# Minibinder design against a DUF2141 domain

The target is a DUF2141 domain-containing protein from Bacteroidota.

Target sequence: MLTISYAHAQETQINITGIKSVKGKIVLSLFKNSQAFDKEQPYKSFVFDKNDLVNGALTVTIKVETGTYGIALLDDENSNGKMDKSFIGIPKEGFGFSDFYLEKLKKPAFDDFKVDLKAAHNKVAIRVKYL

Starting binder: DEDEGLSEAERLARAHRRIMYIANLGELLEEMLDKLMKAAEKEIKNKKLRKSAKNLIKAIKKAVKEGTLDADEFKKNIEKVKELFRMDRLVLGQ

Predicted complex (target, then binder):
């Protein structure tokens, strides 16, 4: 089956808020469906520095074909926080999901954060959460 | 399509696994806190200190379930629980 899509990737603006510091990099991982998300199989990933961070906000642009995606964010600060050996380490990295703020610490369903990226005017918001 | 080296793809997949770990952290912490509750019930002999430890562990577990956990606050509260274990040993004459 041939899928007719645009020959060119479309720009999508990602408005990221709640970033605590300029240290490290932002990693975005895109998933095409629930199965890919559950199996940790991203379709594409993007890495951005935080040089343009202003008041915890950063706007980045990605290029991907039109379609439905779930976008997950990691604020990869290269955290070195460690717990005692008898406890599970609680990471200091920030995280987020497209158009969805994770209120409870349980895995979201793909449908909670999926977004439809169209031929033009794609805007996605991601609010970063830290523990 | 972007050109990616195999080691770069592996580094990005690791970042994704980190995201998934954080998103599932609630279940992991609940398991740990259940074990800590059992330890408090078994090991703290002073009745008042045992009740205090159990109440604090219950409060931490509630914050985890409700998604209101703060990492620094969690560490501070866990240290308070550890101190109750230490105080119990001192009270017992030690």
């Amino acid at each position: 089956m041939l899928t007719i899509s645009y020959a060119h990737a479309q720009e999508t603006q990602i408005n990221i808020t709640g970033i605590k510091s300029v240290k490290g990099k932002i990693v975005l991982s895109l998933f095409k469906n629930s199965q890919a998300f559950d199996k940790e199989q991203p379709y594409k990933s993007f890495v951005f520095d935080k040089n343009d961070l202003v008041n915890g906000a950063l706007t980045v642009t990605i290029k991907v074909e039109t379609g439905t995606y779930g976008i997950a964010l990691l604020d990869d600060e290269n955290s070195n926080g460690k717990m005692d050996k008898s406890f599970i380490g609680i990471p200091k990295e920030g995280f987020g999901f497209s158009d969805f703020y994770l209120e409870k610490l349980k895995k979201p369903a793909f449908d909670d954060f999926k977004v439809d990226l169209k031929a033009a005017h794609n805007k996605v918001a991601i609010r970063v959460k830290y523990l | 399509d972007e050109d990616e080296g195999l080691s770069e793809a592996e580094r990005l997949a690791r970042a994704h696994r980190r995201i998934m770990y954080i998103a599932n952290l609630g279940e992991l912490l609940e398991e740990m806190l259940d074990k800590l509750m059992k330890a408090a019930e078994k090991e703290i002999k002073n009745k008042k200190l045992r009740k205090s430890a159990k109440n604090l562990i219950k409060a931490i577990k509630k914050a985890v379930k409700e998604g209101t956990l703060d990492a620094d606050e969690f560490k501070k509260n866990i240290e308070k629980v550890k101190e109750l274990f230490r105080m119990d040993r001192l009270v017992l004459g030690q």

Nothing here was measured in a lab: every structure is computed, and every effect is called from a prediction of the interface.

## The first helix and the helices beside it

Round 1 makes the swap E79S in binder helix 4, and the predicted effect is positive. Neither glutamate nor serine holds a steady contact with the target, so any benefit is probably indirect. Elsewhere, the binder's Tyr21 gains packing against the target's Met83, and its Ala71 against the target's Ile90. This design becomes the parent sequence.

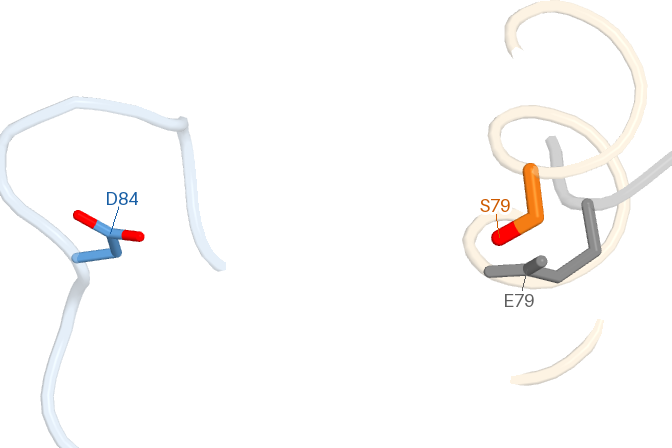
E79S near the target's Asp84, with the old side chain gray, the new one orange and target residues blue, as in all close-ups. Dashes in these pictures mark polar contacts in a single prediction; the description keeps to bonds found in a majority of the models.

Round 2 tries I19F in helix 1, giving a poorer predicted binder. Isoleucine lies against the target's Ala72, Leu73 and Leu74. Phenylalanine keeps Ala72 but trades the leucines for Phe31, Phe37 and Phe97. The pose shifts, and the backbone hydrogen bond from binder Ala23 to target Lys107 disappears. The ring may be too bulky to let the helix sit as before. The parent sequence stays.

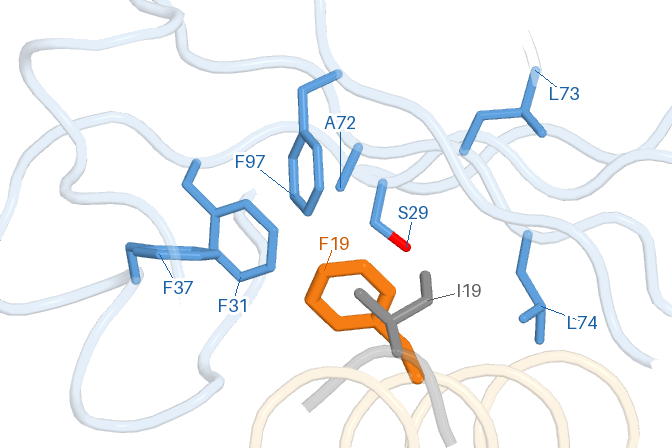
I19F among the target's Phe31, Phe37, Ala72, Leu73, Leu74 and Phe97.

Round 3 combines R11A, Y21W, L25Y and A71P, which are predicted to impair binding severely and are dropped. No reliable pose emerges. In the parent sequence, Arg11 forms a salt bridge with the target's Asp76, Tyr21 meets its Met83, Gly89 and Pro91, and Leu25 grazes its hydrophobic loop residues. Ala71 makes a backbone hydrogen bond with the target's Leu131. Proline lacks an amide hydrogen and larger rings need room, but no single swap can be blamed.

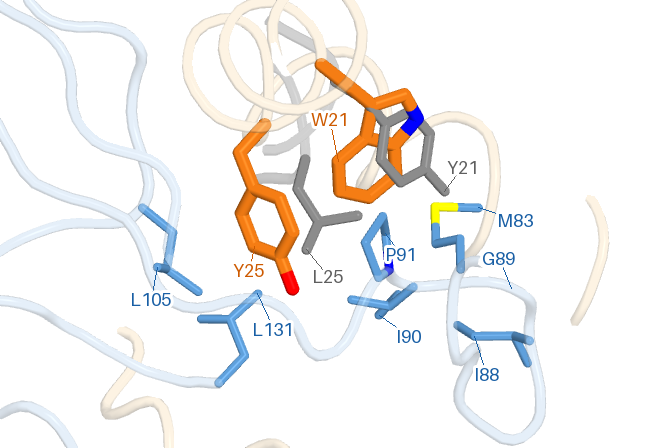
Y21W and L25Y with target residues including Met83, Ile90, Pro91 and Leu131.

Round 4 places G26D in helix 2, and predicted binding is essentially unchanged. Glycine brushes the target's Leu105, whereas aspartate brushes Lys107 without a salt bridge. The pose moves, with some contacts gained and others lost, perhaps in balance. The swap is not kept.

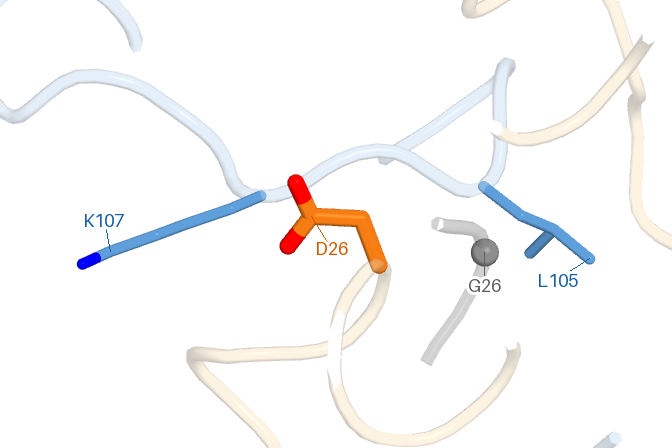
G26D beside the target's Leu105 and Lys107.

Round 5 pairs E2R with F74L and is expected to yield a weaker binder. Binder position 2, in the opening loop, has no steady contact with either charge. In helix 4, Phe74 covers the target's Phe87 and Ile90, while leucine reaches only Ile90. Reduced hydrophobic cover is a plausible cause, though untested alone. Both swaps are discarded.

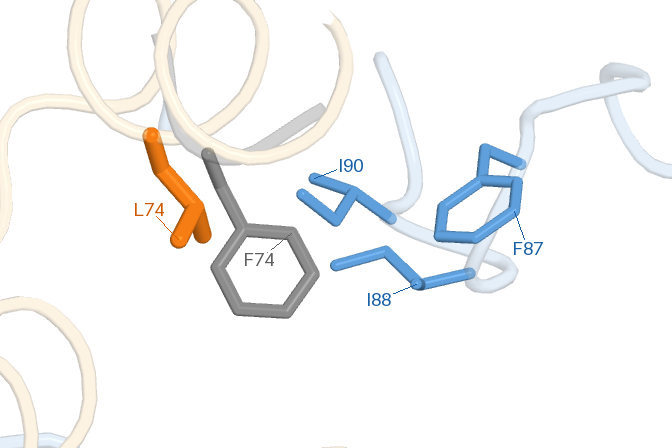
F74L facing the target's Phe87, Ile88 and Ile90.

In round 6, M20I in helix 1 is predicted to destabilize the complex, so methionine stays. Both side chains contact the target's Phe37 and Glu40, and the salt bridge from binder Arg11 to target Asp76 is lost. The contacts do not clearly explain the result, although flexible methionine may fit this surface better than branched isoleucine.

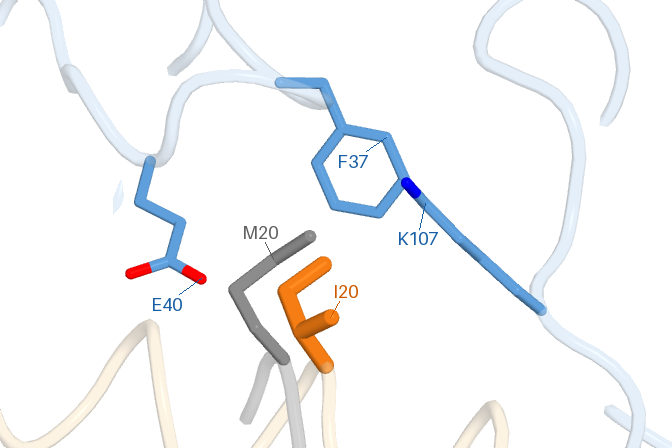
M20I near the target's Phe37, Glu40 and Lys107.

Round 7 introduces E2D and E27I, with a negative predicted effect. Binder position 2 remains unengaged. In helix 2, Glu27 just reaches the target's Leu105, and isoleucine makes no lasting contact. As the pose shifts, binder Ile19 loses target Ala72, and binder Tyr21 loses target Met83 and Gly89. The cost seems indirect, and neither swap is kept.

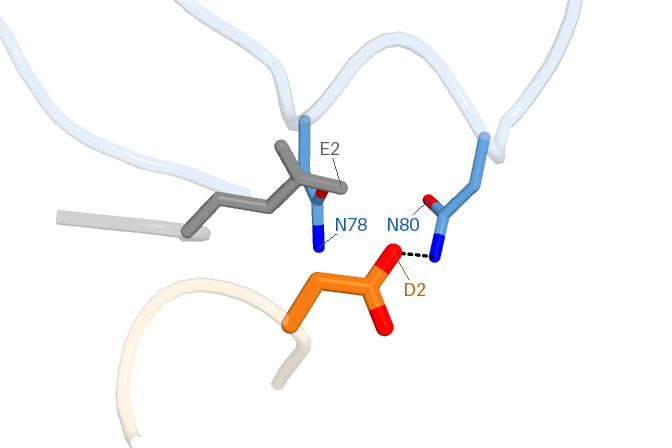
E2D near the target's Asn78 and Asn80, with the old binder laid onto the new pose.

Round 8 joins I19F to E27V, and the result is a poorer predicted binder. The phenylalanine again leaves the target's Leu73 and Leu74, here for Phe31 and Phe37, and the pose again moves. Valine gives up the light touch on target Leu105. Since I19F is unfavorable alone, it could account for the decline. The parent sequence is unchanged.

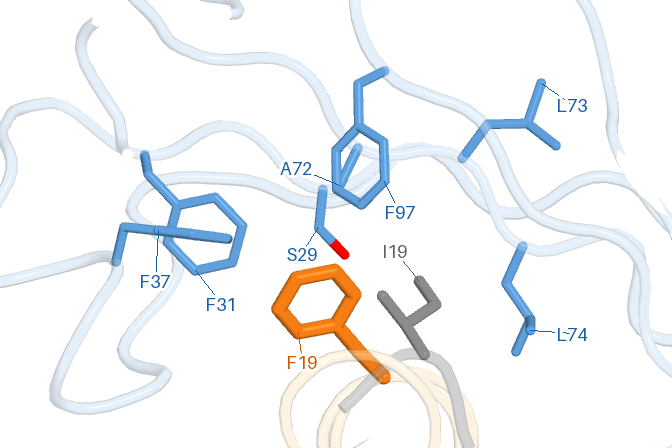
I19F with the target's Phe31, Phe37, Ala72, Leu73 and Leu74.

Round 9 brings together L12I, I22F, G26D and A39R, which are predicted to improve binding. In helix 1, Ile12 adds the target's Val47 to the Ser45 that leucine touched. Phe22 keeps the target's Pro91 and Phe95 and extends to Leu74 and Glu93, suggesting room for a ring here. In helix 2, Asp26 rests against the target's Lys106, and Arg39 hydrogen-bonds to the backbone of target Phe87, where alanine had no steady contact.

The pose shifts, and binder Asn24 gains a hydrogen bond to target Lys107 as binder Ala23 loses its own. G26D alone was neutral, and the credit cannot be divided further. All four swaps enter the parent sequence.

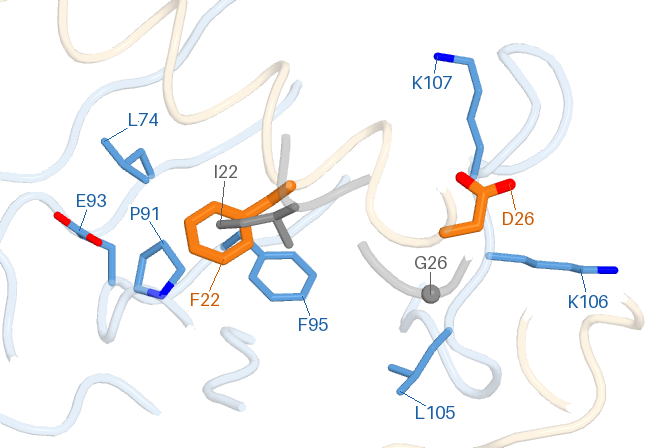
I22F and G26D with the target's Leu74, Pro91, Glu93, Phe95 and Leu105 to Lys107.

## The aromatic patch and the flanking loops

Round 10 tests R14E, A23E, D26M and L69I, and the predicted effect is strongly negative. The variant has no trustworthy pose and is set aside. Glu14 replaces an arginine paired with the target's Asp76, inviting repulsion, and Glu23 puts a charge where alanine meets the target's Phe37. The other swaps alter Asp26, which lay against target Lys106, and Leu69, whose backbone bonded to target Leu105. Any of them could contribute.

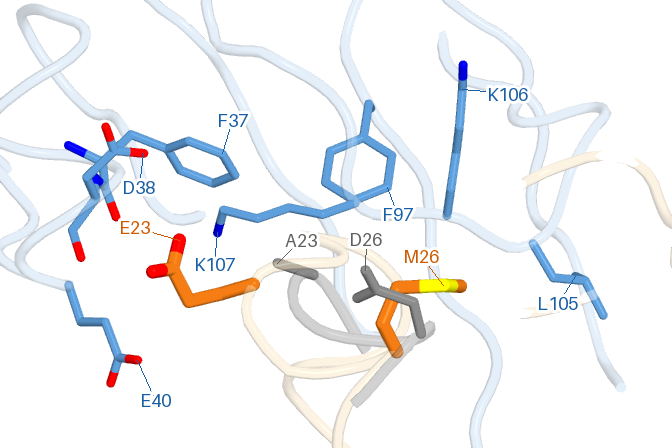
A23E and D26M near the target's Phe37, Phe97 and Lys106, with the variant laid onto the earlier design's pose.

Round 11 makes I78R in helix 4, with a neutral predicted effect. Isoleucine touches the target's Phe87 and Ile88. Arginine retains only Ile88, presumably through the hydrocarbon part of its chain. A new salt bridge from binder Asp70 to target Lys104 may offset the losses. Ile78 remains in the parent sequence.

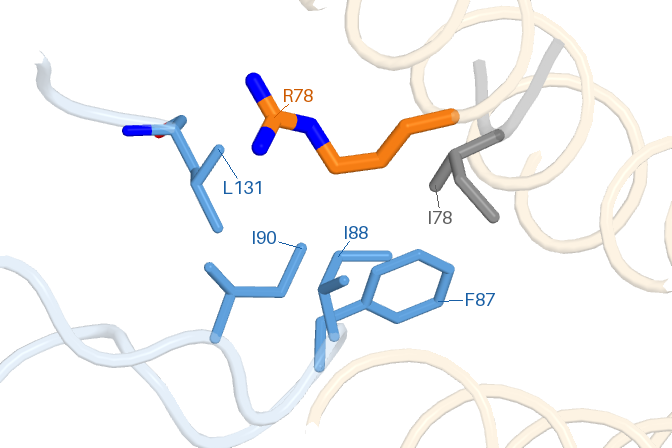
I78R beside the target's Phe87, Ile88, Ile90 and Leu131.

Round 12 combines D1K and I19W, which are predicted to impair binding. The binder's first residue has no steady contact either way. Tryptophan keeps the target's Ala72, Leu73 and Leu74 and adds Phe31 and Phe97, but the binder's His16 and Met20 both lose target Phe31. As with phenylalanine, a large ring at position 19 seems to gain contacts at its neighbors' expense. Neither swap is carried forward.

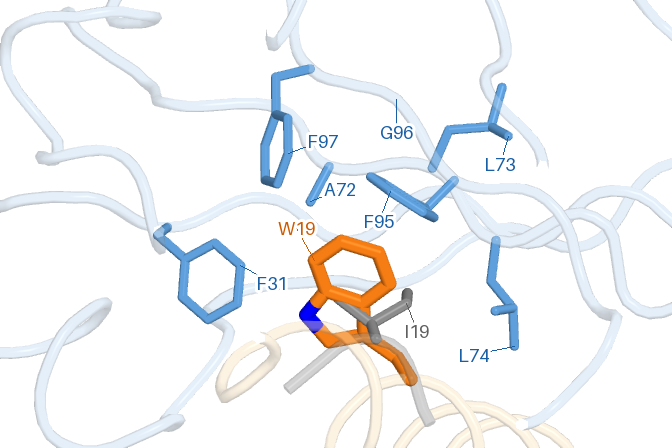
I19W among the target's Phe31, Ala72, Leu73, Leu74 and Phe97.

Round 13 changes helix 1 with I12T, A15V, M20K and A23W, and the design is expected to be a weaker binder. Thr12 lets go of the target's Ser45 and Val47, while Val15 meets Val27 just as alanine did. Lys20 keeps the target's Glu40 but abandons Phe31 and Phe37. Trp23 reaches beyond Phe37 to Phe31 and Ala72. Lost hydrophobic packing and crowding are both possible causes, and the set is dropped.

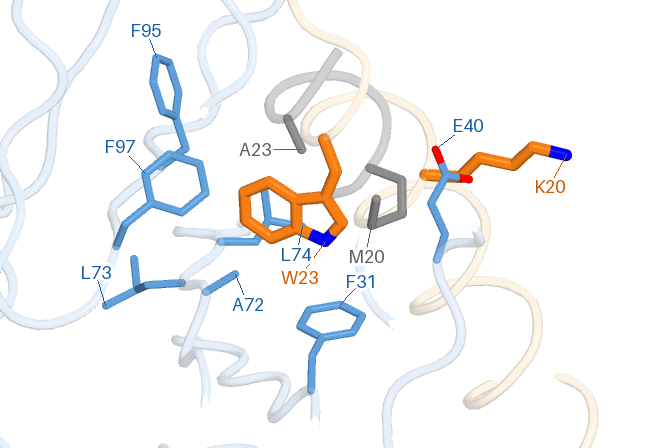
A23W and M20K with target residues including Phe31, Glu40, Ala72 and Phe97.

Round 14 tries D3S in the binder's opening loop, leaving predicted binding about the same. Aspartate only skims the target's Asn78, and serine has no steady partner, so this position appears to contribute little. The parent sequence keeps Asp3.

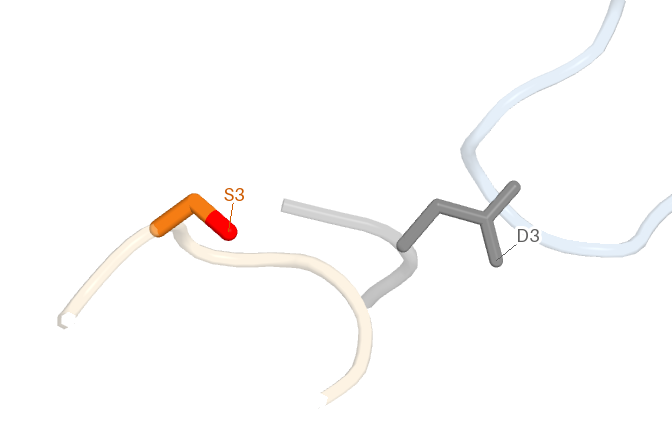
D3S, with the old binder laid onto the new pose and no target residue close enough to draw.

In round 15, A23F is predicted to destabilize the complex. Alanine touches the target's Phe37, and phenylalanine adds Phe31, Ala72 and Phe97. Further back along helix 1, however, Ile12 loses the target's Ser45, and His16 loses its Phe31 and Glu40. The ring may act as a wedge under the helix, which would also fit the tryptophan variant. Ala23 is retained.

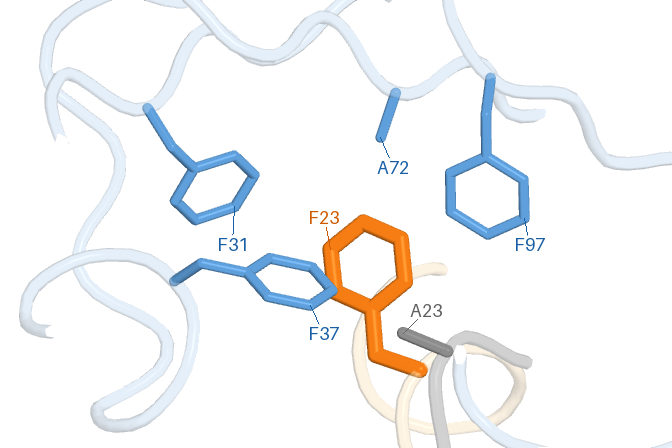
A23F against the target's Phe31, Phe37, Ala72 and Phe97.

## Around the turn into the second helix

Round 16 pairs R18L with N24L and gives a much poorer predicted binder. In helix 1, Arg18 lies on the target's Leu74 and forms a salt bridge with Glu93, while leucine offers only packing on Leu74 and Met83. In the turn, Asn24 hydrogen-bonds to the target's Glu40 and Lys107, while leucine merely leans on Lys107. Losing these polar links probably matters, though their separate shares are unknown. Both swaps are rejected.

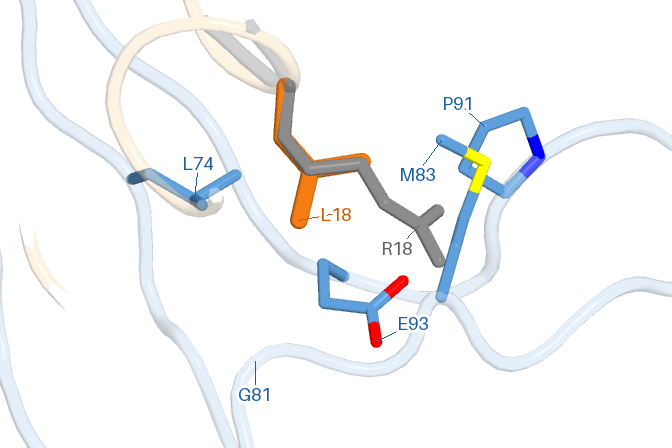
R18L near the target's Leu74, Met83, Pro91 and Glu93.

Round 17 makes L25I and M32A in helix 2, and the design is expected to be a much stronger binder. Leu25 contacts the target's Leu105 and Leu131. Isoleucine keeps both and adds Phe95, Leu102 and Lys106. Ala32 holds the target's Ile88 and Ile90, giving up methionine's contact with Gly89. Binder His16 also gains a hydrogen bond to target Ser29.

The different branching at 25 and smaller side chain at 32 may let the helix settle more snugly, though neither is tested alone. The salt bridges from binder Arg11 and Arg14 to target Asp76 are lost, so they appear dispensable. This design becomes the parent sequence.

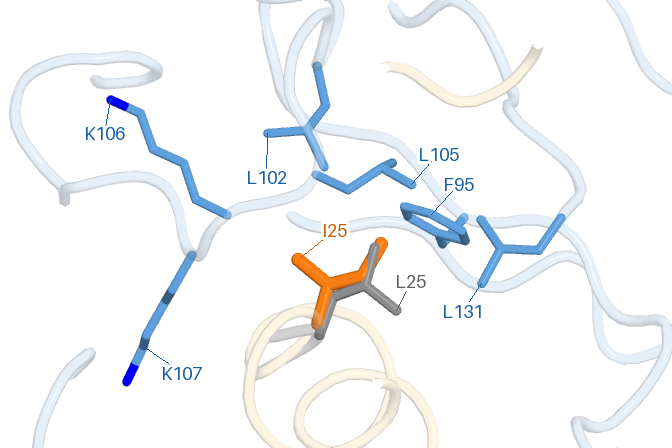
L25I among the target's Phe95, Leu102, Leu105, Lys106, Lys107 and Leu131.

Round 18 applies D26Y and R39T, which are predicted to destabilize the complex greatly. Asp26 lightly touches the target's Leu105, Lys106 and Lys107, and Arg39 bonds to the backbone of its Phe87. Neither replacement keeps a steady contact, and binder Ile25 loses target Phe95. Helix 2 may be loosened at both ends, but the two effects cannot be separated. The swaps are not kept.

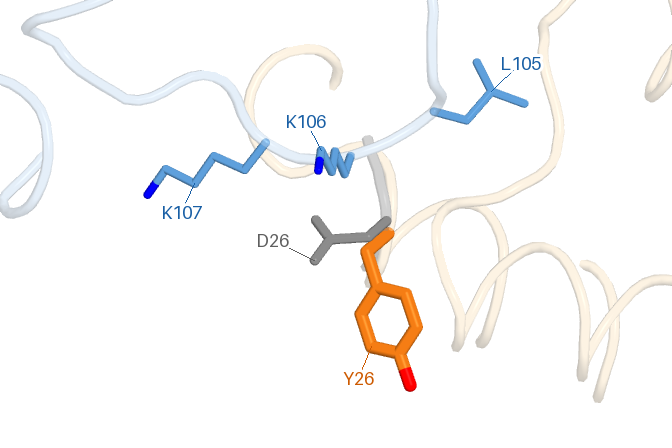
D26Y beside the target's Leu105, Lys106 and Lys107.

## The complete interface

The best design comes from round 17 and carries L12I, I22F, L25I, G26D, M32A, A39R and E79S. It is a far better predicted binder than the start, with a confidently modelled interface.

Final binder: DEDEGLSEAERIARAHRRIMYFANIDELLEEALDKLMKRAEKEIKNKKLRKSAKNLIKAIKKAVKEGTLDADEFKKNISKVKELFRMDRLVLGQ

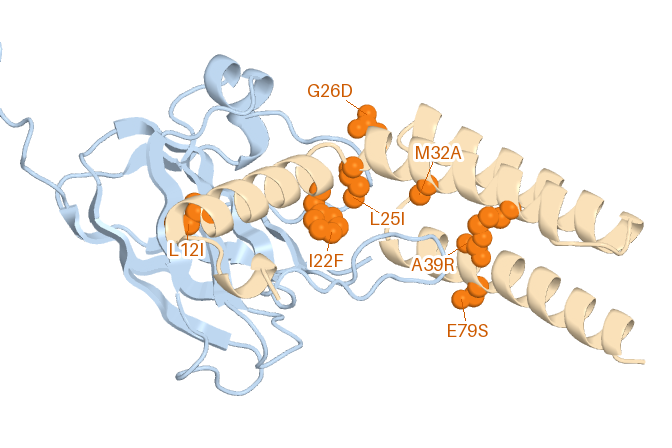
The whole final complex, with the target pale blue, the binder pale orange and side chains that differ from the start as orange spheres.

The predictions favor hydrophobic side chains sized to each site. On helix 1, these are Ile19 over the target's Ala72 to Leu74, Met20 and a small Ala23 against its Phe37, and Phe22 over its Pro91 and Phe95. On helix 2, the favored design sets Ile25 among the target's Phe95, Leu102, Leu105 and Leu131. The binder's Ala32, Leu36, Phe74 and Ile78 cover the target loop from Phe87 to Ile90. Ile12, Phe22, Ile25 and Ala32 are supported only as parts of combinations.

Around this core, the predictions favor keeping polar partners: binder Arg18 for target Asp76 and Glu93, binder Asn24 for target Glu40 and Lys107, and binder Arg39 for the target's Phe87 backbone. These too are tested only in combination. The predictions disfavor aromatic rings at binder positions 19 and 23, even though those rings touch more of the target, and every replacement tried for Met20 or Glu27 belongs to a poorer predicted binder. Swaps in the binder's opening loop show no predicted benefit.